# Varying a nanobody against a nuclear transport factor 2 family protein

The target was a nuclear transport factor 2 family protein from Chloroflexota, or possibly one domain of it.

Target sequence: MRRFLLTIFASLILTACAQGDAAEVVEKYLEAKVASDADQLVSLSCKDWEAQAQLDAAPFESVDAEIQDMSCKADGESGEYTLVKCEGKIVVAYRGESREFNLNESTYRAIEEDGEWKMCGEQ

Starting nanobody, numbered sequentially like the target: DVQLVESGGGVVQPGGSLRLSCVASGYTGNPDLIGWYRQAPGKEREKVAHIVFGVFIVYADSAKGRFTISRDESKNTVYLQMNSLRPEDTAAYYCRAIYVRLAKEYWGQGTLVTVSS

Predicted structure:
């Protein structure tokens, strides 16, 4: 019983770390996007998403943007993907105007490639 | 597929005006970035004016005060009104659109603007 409980406890901890890593890579991706850091976006992306990652930075090159109250959490699976949902918002400003974009309008996909978690698109 | 077609280029004297048009076809969604670049002979392509996220109008320093970007959503058309033209504005002018949802960027074929006396 003790050995079985320790095995279950260790398995739950490893699962929580993997789900936390999936959410973390999505958070890093979103921070790199609003910073218009195309190199970081590509490095955080799975191979199939790299071309899109290069384009995600471009709208942010000429505006001021920040993320507020971001909290991402793994929430389900789709095939090989871990689905990630985020709370919070992107606030974009330019010359006294601002707009807000809610992060909860998208579901993100994360996948592990070669032992590293990667951002791999939207559902 | 999205296609961008520019028009309105031509030859004009210094101080003159031109209005460039870029018609987008093949998709009804809004681009996350649409606007104008230019490339003068022997120079790198440079930004001129862009509409970002449909609402933020951004100008390069060289365009401020002389050029105005605008959009007619009903025609899927972006305009560049160029006033007080100078010989340094001589370039091929290209329309660019980025549709993040499509994972695509598109360029037009370009329209030539020549400012000479």
């Amino acid at each position: 019983m003790r050995r079985f409980l320790l095995t279950i406890f260790a398995s739950l901890i490893l699962t929580a770390c993997a789900q936390g890593d999936a959410a973390e890579v999505v958070e890093k991706y979103l921070e790199a996007k609003v910073a218009s850091d195309a190199d970081q976006l590509v490095s955080l992306s799975c191979k199939d998403w790299e071309a899109q990652a290069q384009l995600d930075a471009a709208p942010f090159e000429s505006v001021d943007a920040e993320i507020q109250d971001m909290s991402c959490k793994a929430d389900g699976e789709s095939g090989e993907y871990t689905l990630v949902k985020c709370e919070g918002k992107i606030v974009v400003a330019y010359r006294g105007e601002s707009r807000e974009f809610n992060l909860n309008e998208s579901t993100y996909r994360a996948i592990e490639e070669d032992g590293e978690w990667k951002m791999c698109g939207e559902q | 597929d999205v296609q961008l077609v520019e028009s309105g280029g031509g030859v004009v004297q210094p101080g003159g005006s031109l209005r460039l048009s870029c018609v987008a076809s093949g998709y009804t969604g809004n681009p996350d970035l649409i606007g104008w670049y230019r490339q003068a002979p022997g120079k790198e392509r440079e930004k001129v004016a862009h509409i970002v996220f449909g609402v933020f109008i951004v100008y390069a320093d060289s365009a401020k005060g002389r050029f105005t970007i605008s959009r007619d959503e009903s025609k899927n058309t972006v305009y560049l009104q160029m006033n007080s033209l100078r010989p340094e504005d001589t370039a091929a002018y290209y329309c660019r659109a980025i549709y993040v949802r499509l994972a695509k960027e598109y360029w037009g074929q370009g329209t030539l603007v020549t400012v000479s006396s």

All structures and effects described here were predicted by computer, and none was measured.

## 1. F56Y and L102I

With F56Y and L102I, predicted affinity was lower than for the starting design, which remained the incumbent. In the binder's CDR2, Phe56 had rested against target Val63, Val92, Tyr94 and neighbouring residues. Tyrosine added hydrogen bonds to the backbone of target Val92 and Arg99 but packed less widely. In CDR3, Ile102 lost leucine's faint contact with target Gln52.

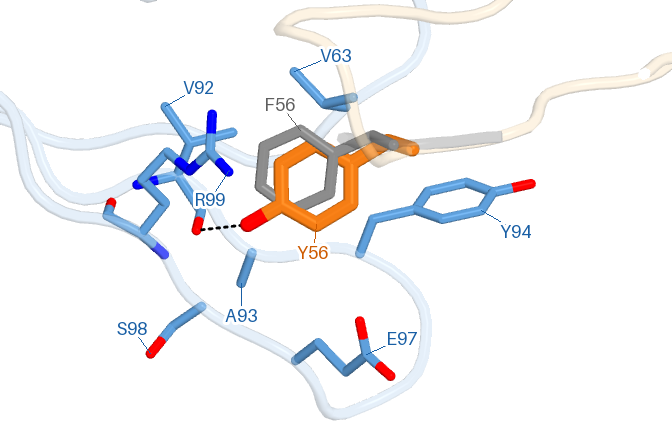
F56Y beside target Val63, Val92, Tyr94 and Arg99, with the old side chain gray, the new one orange and target residues blue. These views use one predicted model apiece and draw its polar contacts as dashes; some don't hold up in repeat predictions, and the text doesn't count them.

## 2. V55Q and E105A

The candidate carrying V55Q and E105A was much less likely to bind, by the model, and had no reliable pose. Binder Val55 in CDR2 had leaned on target Arg99, and Glu105 in CDR3 on target Leu55. Either adding polarity or shortening the side chain could have disturbed this packing.

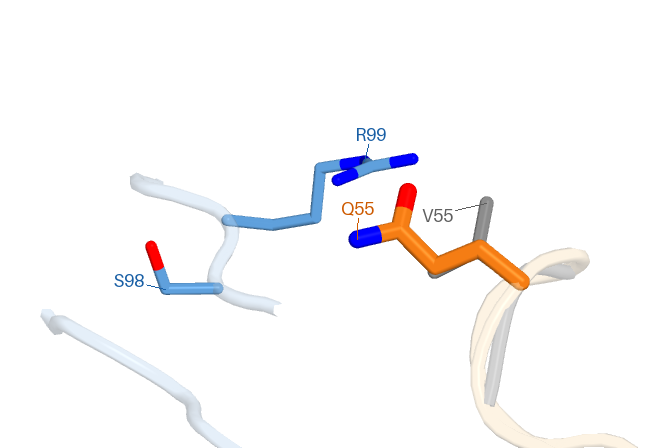
V55Q, overlaid on the earlier pose, near target Ser98 and Arg99.

## 3. I57K

I57K left predicted affinity about the same and was not kept. Isoleucine and lysine at this CDR2 position both only grazed target Tyr94, which probably explains why a charge was tolerated. Elsewhere, binder Ala103 lost its backbone hydrogen bond to target Gln52.

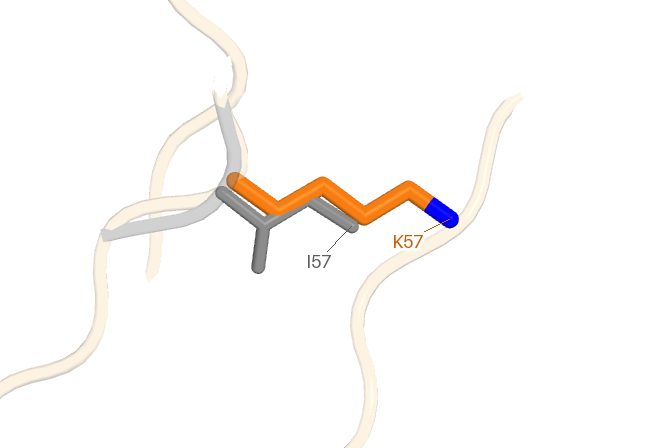
I57K, with no target residue near enough to draw.

## 4. F56W and I98M

F56W with I98M made the modelled interaction far weaker, leaving no dependable placement. Binder Phe56 had fitted against target Val63, Val92 and Tyr94, where tryptophan may have been too bulky. Ile98 in CDR3 had only brushed target Leu55 and Ala58, though its replacement could also have mattered.

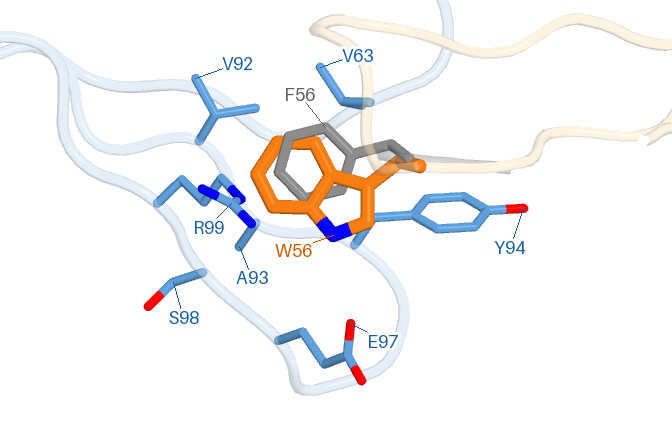
F56W among target Val63, Val92, Tyr94 and Arg99.

## 5. F53I and E105F

The predicted effect of F53I and E105F was strongly negative, and the binding geometry became uncertain. Phe53 in CDR2 had covered a hydrophobic patch of target Pro59, Phe60, Val92 and Phe101. Isoleucine, branched next to the backbone, may have fitted it poorly, or a ring at binder position 105 may have crowded target Leu55.

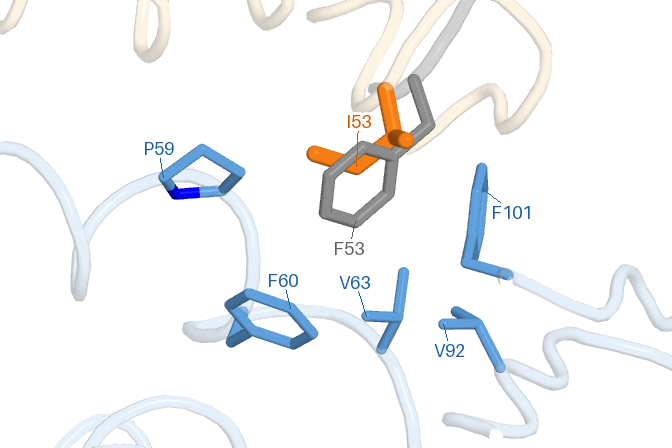
F53I, overlaid on the earlier pose, against target Pro59, Phe60, Val92 and Phe101.

## 6. L33I and F56I

L33I and F56I gave a candidate expected to be a much weaker binder, without a credible pose. Leu33 in CDR1 had lightly touched target Ala58 and Pro59, while binder Phe56 had spread across target Val92, Tyr94 and Arg99. Neither change could be blamed individually.

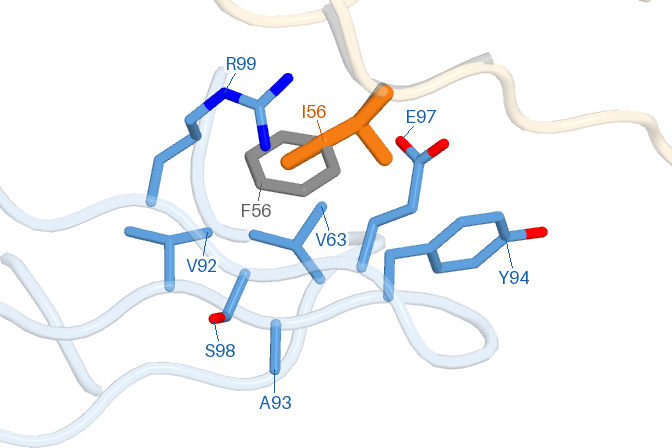
F56I, overlaid on the earlier pose, near target Val63, Val92, Tyr94 and Arg99.

## 7. L33I and V52L

Predicted affinity fell sharply with L33I and V52L, and again no pose could be trusted. Val52 in CDR2 had nestled against target Pro59 and Val63, perhaps leaving no room for leucine. L33I, also near target Pro59, was shared with the previous candidate and was equally suspect.

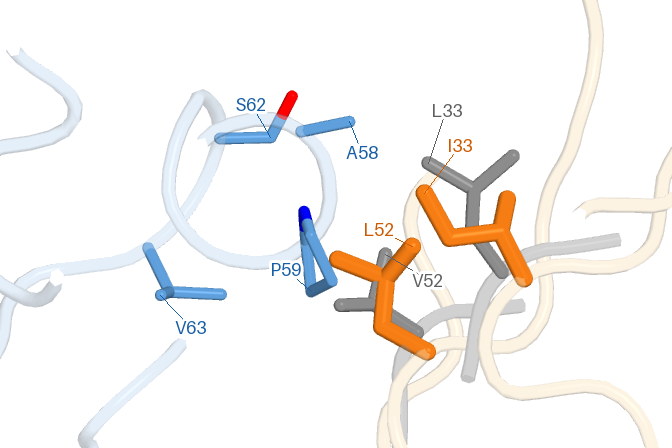
V52L and L33I around target Ala58, Pro59, Ser62 and Val63.

## 8. F56I and I98S

Combining F56I with I98S made binding far less likely, by the model. Binder Ile56 retained only target Val92 and Arg99 from the ring's broad footprint, and Ser98 hardly reached target Leu55. Binder Val100 and Ala103 lost their backbone hydrogen bonds to target Gln52. New bonds to target Ser62 and Tyr94 evidently did not compensate.

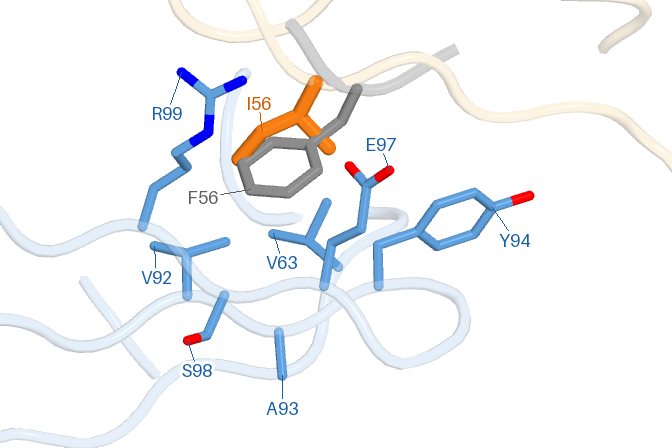
F56I beside target Val63, Val92, Tyr94 and Arg99.

## 9. Y59D and A103G

With Y59D and A103G, the modelled interaction got stronger, and this candidate became the incumbent. Tyr59 in CDR2 had skimmed target Tyr94, and aspartate also brought a negative charge near target Arg95. Gly103 gave up alanine's packing and backbone bond with target Gln52, but binder Ile98 settled onto target Leu55, and Val100 onto target Gln52 and Asp56. Either charge complementarity or a more pliable CDR3 might explain the gain.

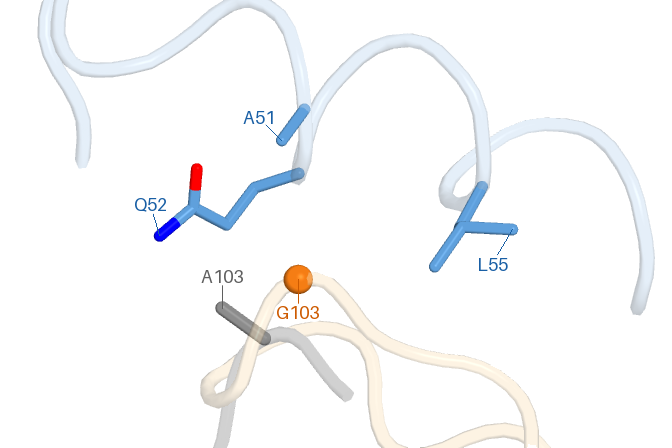
A103G next to target Ala51, Gln52 and Leu55.

## 10. V58S and G103F

V58S and G103F had a large negative predicted effect. Serine lost the packing that Val58, in CDR2, had made with target Ser62 and Tyr94. The binder adopted a different pose, with its Phe103 against target Lys33, Phe60, Ile90 and Leu103, suggesting that the ring did not fit where glycine had been.

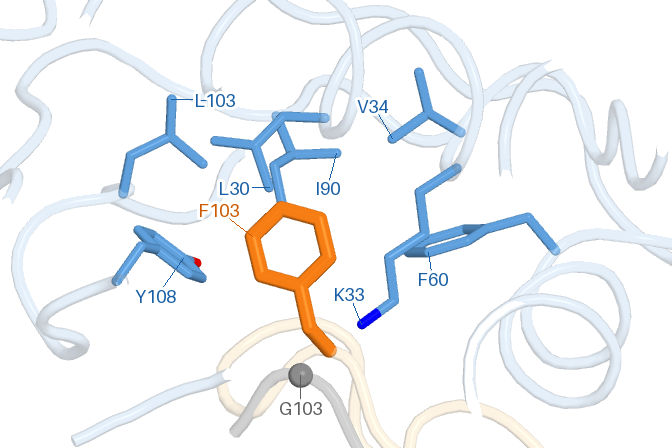
G103F, with the old binder overlaid on the new pose, near target Lys33, Phe60, Ile90 and Leu103.

## 11. F56L and D59N

After F56L and D59N, the candidate was expected to bind about as well as the incumbent, which stayed. Binder Leu56 packed on just target Val92 and Glu97, while Asn59 gained a backbone hydrogen bond to target Tyr94. The changes may have offset each other, but the ring at 56 appeared dispensable.

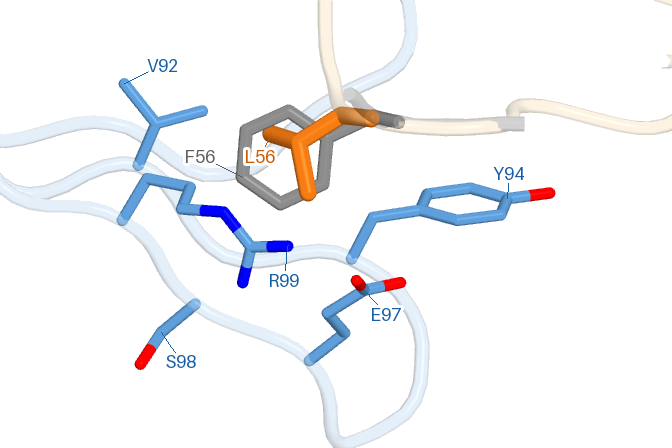
F56L beside target Val92, Tyr94, Glu97 and Arg99.

## 12. V52N and V58F

V52N together with V58F lowered predicted affinity greatly. Binder Asn52 traded valine's packing on target Pro59 for hydrogen bonds to the backbone of target Pro59 and Glu61. Binder Phe58 kept target Ser62 but lost Tyr94, and Val100 came away from the target's Gln52 and Asp56. Compact nonpolar side chains seemed better suited here.

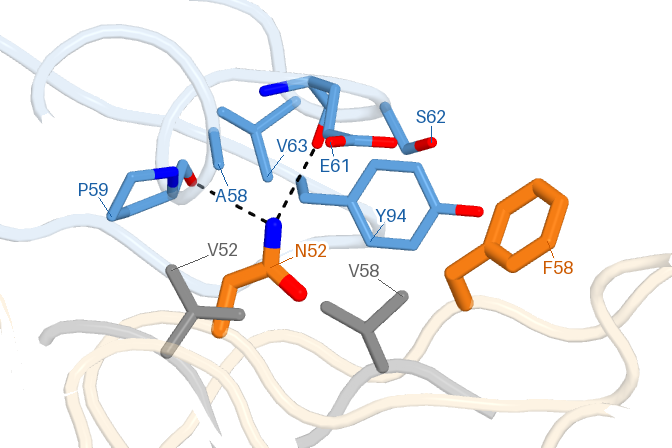
V58F and V52N near target Pro59, Glu61, Ser62 and Tyr94.

## 13. R101A

R101A was expected to yield a weaker binder. Arg101 in CDR3 had formed a salt bridge with target Glu122, whereas alanine made no lasting contact. Binder Ile98 and Val100 also lost packing on the target helix bearing Leu55, so the arginine probably helped hold the loop in place.

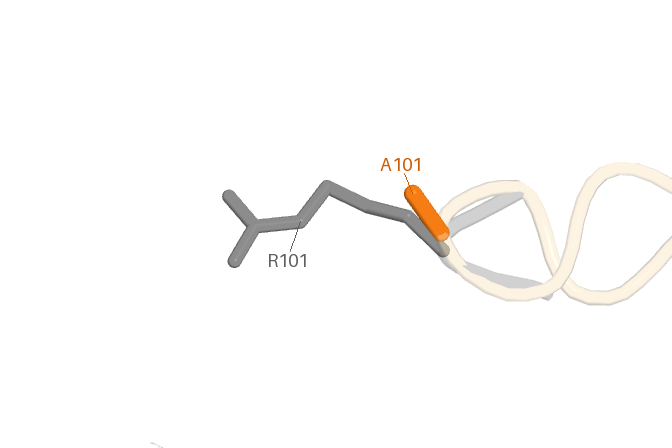
R101A, with the old binder overlaid on the new pose and no target residue near enough to draw.

## 14. R101E and L102S

The modelled interaction also weakened with R101E and L102S. The salt bridge to target Glu122 vanished, as did binder Leu102's marginal contact with target Gln52. Since alanine at 101 had fared similarly, losing arginine could account for the result without invoking repulsion between glutamates.

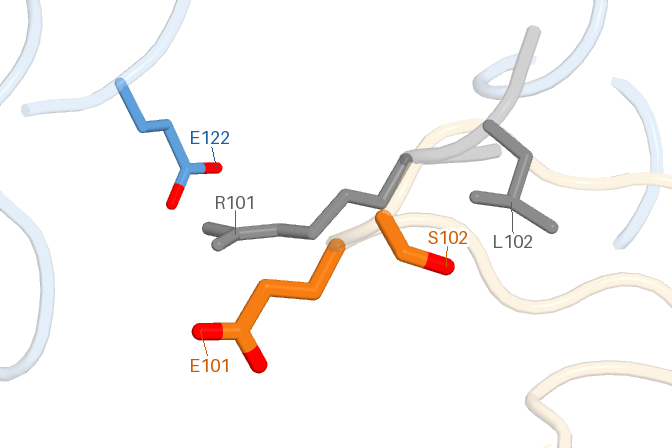
R101E and L102S near target Glu122.

## 15. F53L

F53L raised predicted affinity and was carried into the new incumbent. Binder Leu53 kept target Pro59, Phe60 and Val92 but released target Phe101, which binder Phe56 picked up. Leucine, smaller than phenylalanine and branched farther out than isoleucine, may have let these binder residues share the patch more comfortably.

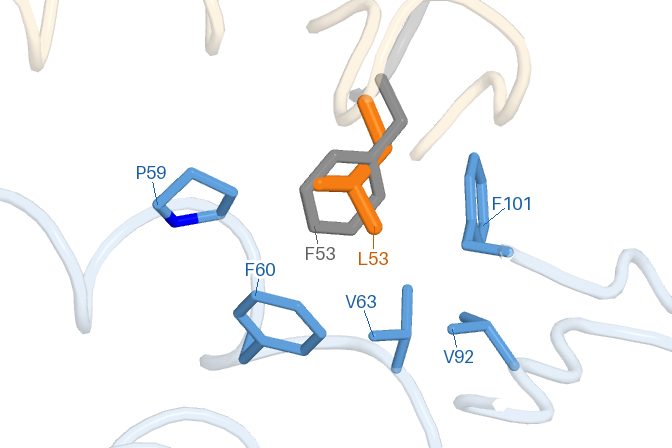
F53L against target Pro59, Phe60, Val92 and Phe101.

## 16. F56I and I57K

The predicted effect of F56I and I57K was positive, and both entered the incumbent. Binder Ile56 held target Val92, Tyr94, Arg99 and Phe101, while Lys57 remained peripheral. Binder Val52 regained target Pro59, Val55 reached target Phe101, and Asp59 bonded through the backbone to target Tyr94. F56I had appeared in two poor candidates, so its value probably depended on the accompanying residues, perhaps Leu53.

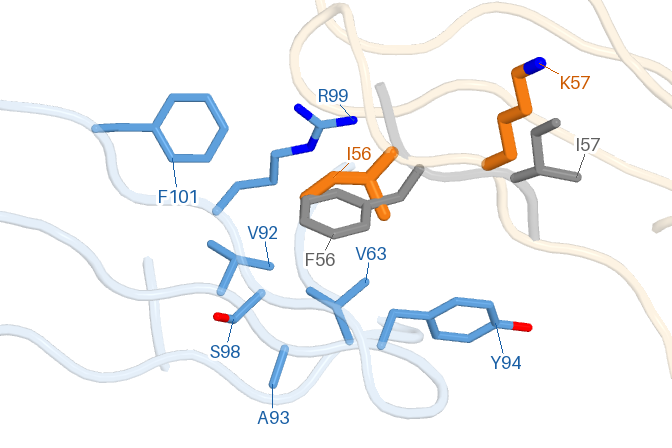
F56I and I57K near target Val92, Tyr94, Arg99 and Phe101.

## 17. D59W

D59W made no appreciable difference to predicted affinity and was not retained. Binder Asp59 had by now formed a salt bridge with target Arg95. Tryptophan replaced it with packing on target Tyr94 and Arg95 and preserved the backbone hydrogen bonds to both, apparently an even exchange.

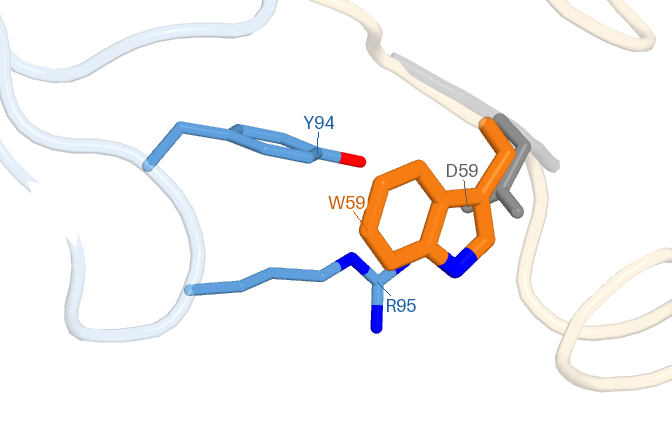
D59W beside target Tyr94 and Arg95.

## 18. V55L and I56V

With V55L and I56V, the modelled interaction became much weaker. Binder Leu55 left target Phe101 and spread over target Val63, Val92 and Glu97, while Val56 scarcely touched target Tyr94. Binder Val58 and Asp59 lost their hold on that tyrosine, suggesting that CDR2 had slipped out of register.

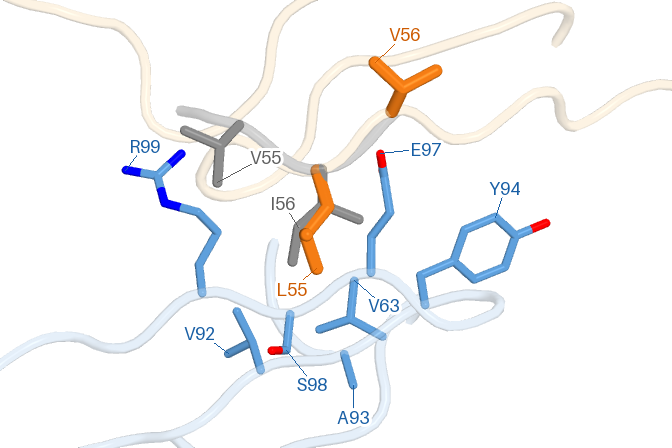
V55L and I56V, with the old binder overlaid on the new pose, near target Val63, Val92, Tyr94 and Arg99.

## What the target favors

Candidate 16 was the best overall, carrying F53L, F56I, I57K, Y59D and A103G. Its interface was confidently modelled, and its predicted affinity was far higher than at the start.

Final sequence: DVQLVESGGGVVQPGGSLRLSCVASGYTGNPDLIGWYRQAPGKEREKVAHIVLGVIKVDADSAKGRFTISRDESKNTVYLQMNSLRPEDTAAYYCRAIYVRLGKEYWGQGTLVTVSS

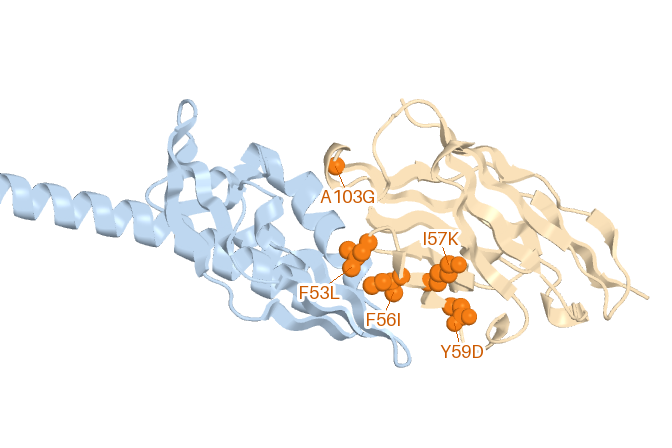
The final complex, with the target pale blue, the binder pale orange and side chains differing from the start as orange spheres.

The predictions favor a closely fitted, nonpolar CDR2. Binder Leu53 and Ile56, supported by Val52, Val55 and Val58, covered target Pro59, Phe60, Val92, Tyr94, Arg99 and Phe101. Position 57 tolerated a charge. At 59, backbone bonds to target Tyr94 and Arg95 worked with either aspartate or tryptophan.

In CDR3, they favor nonpolar Ile98 and Val100 against the target's Leu55 helix, a small residue at 103, and Arg101 paired with target Glu122. Framework salt bridges, from binder Lys47 to target Glu61 and binder Asp61 to target Arg95, completed the interface but were never varied.

The predictions argue against removing Arg101. Less firmly, because these changes came in pairs, they disfavor isoleucine at binder position 33 or 53, tryptophan at 56, a ring at 103, loss of Glu105, and larger or polar replacements for the CDR2 valines. Added hydrogen bonds did not reliably make up for lost packing.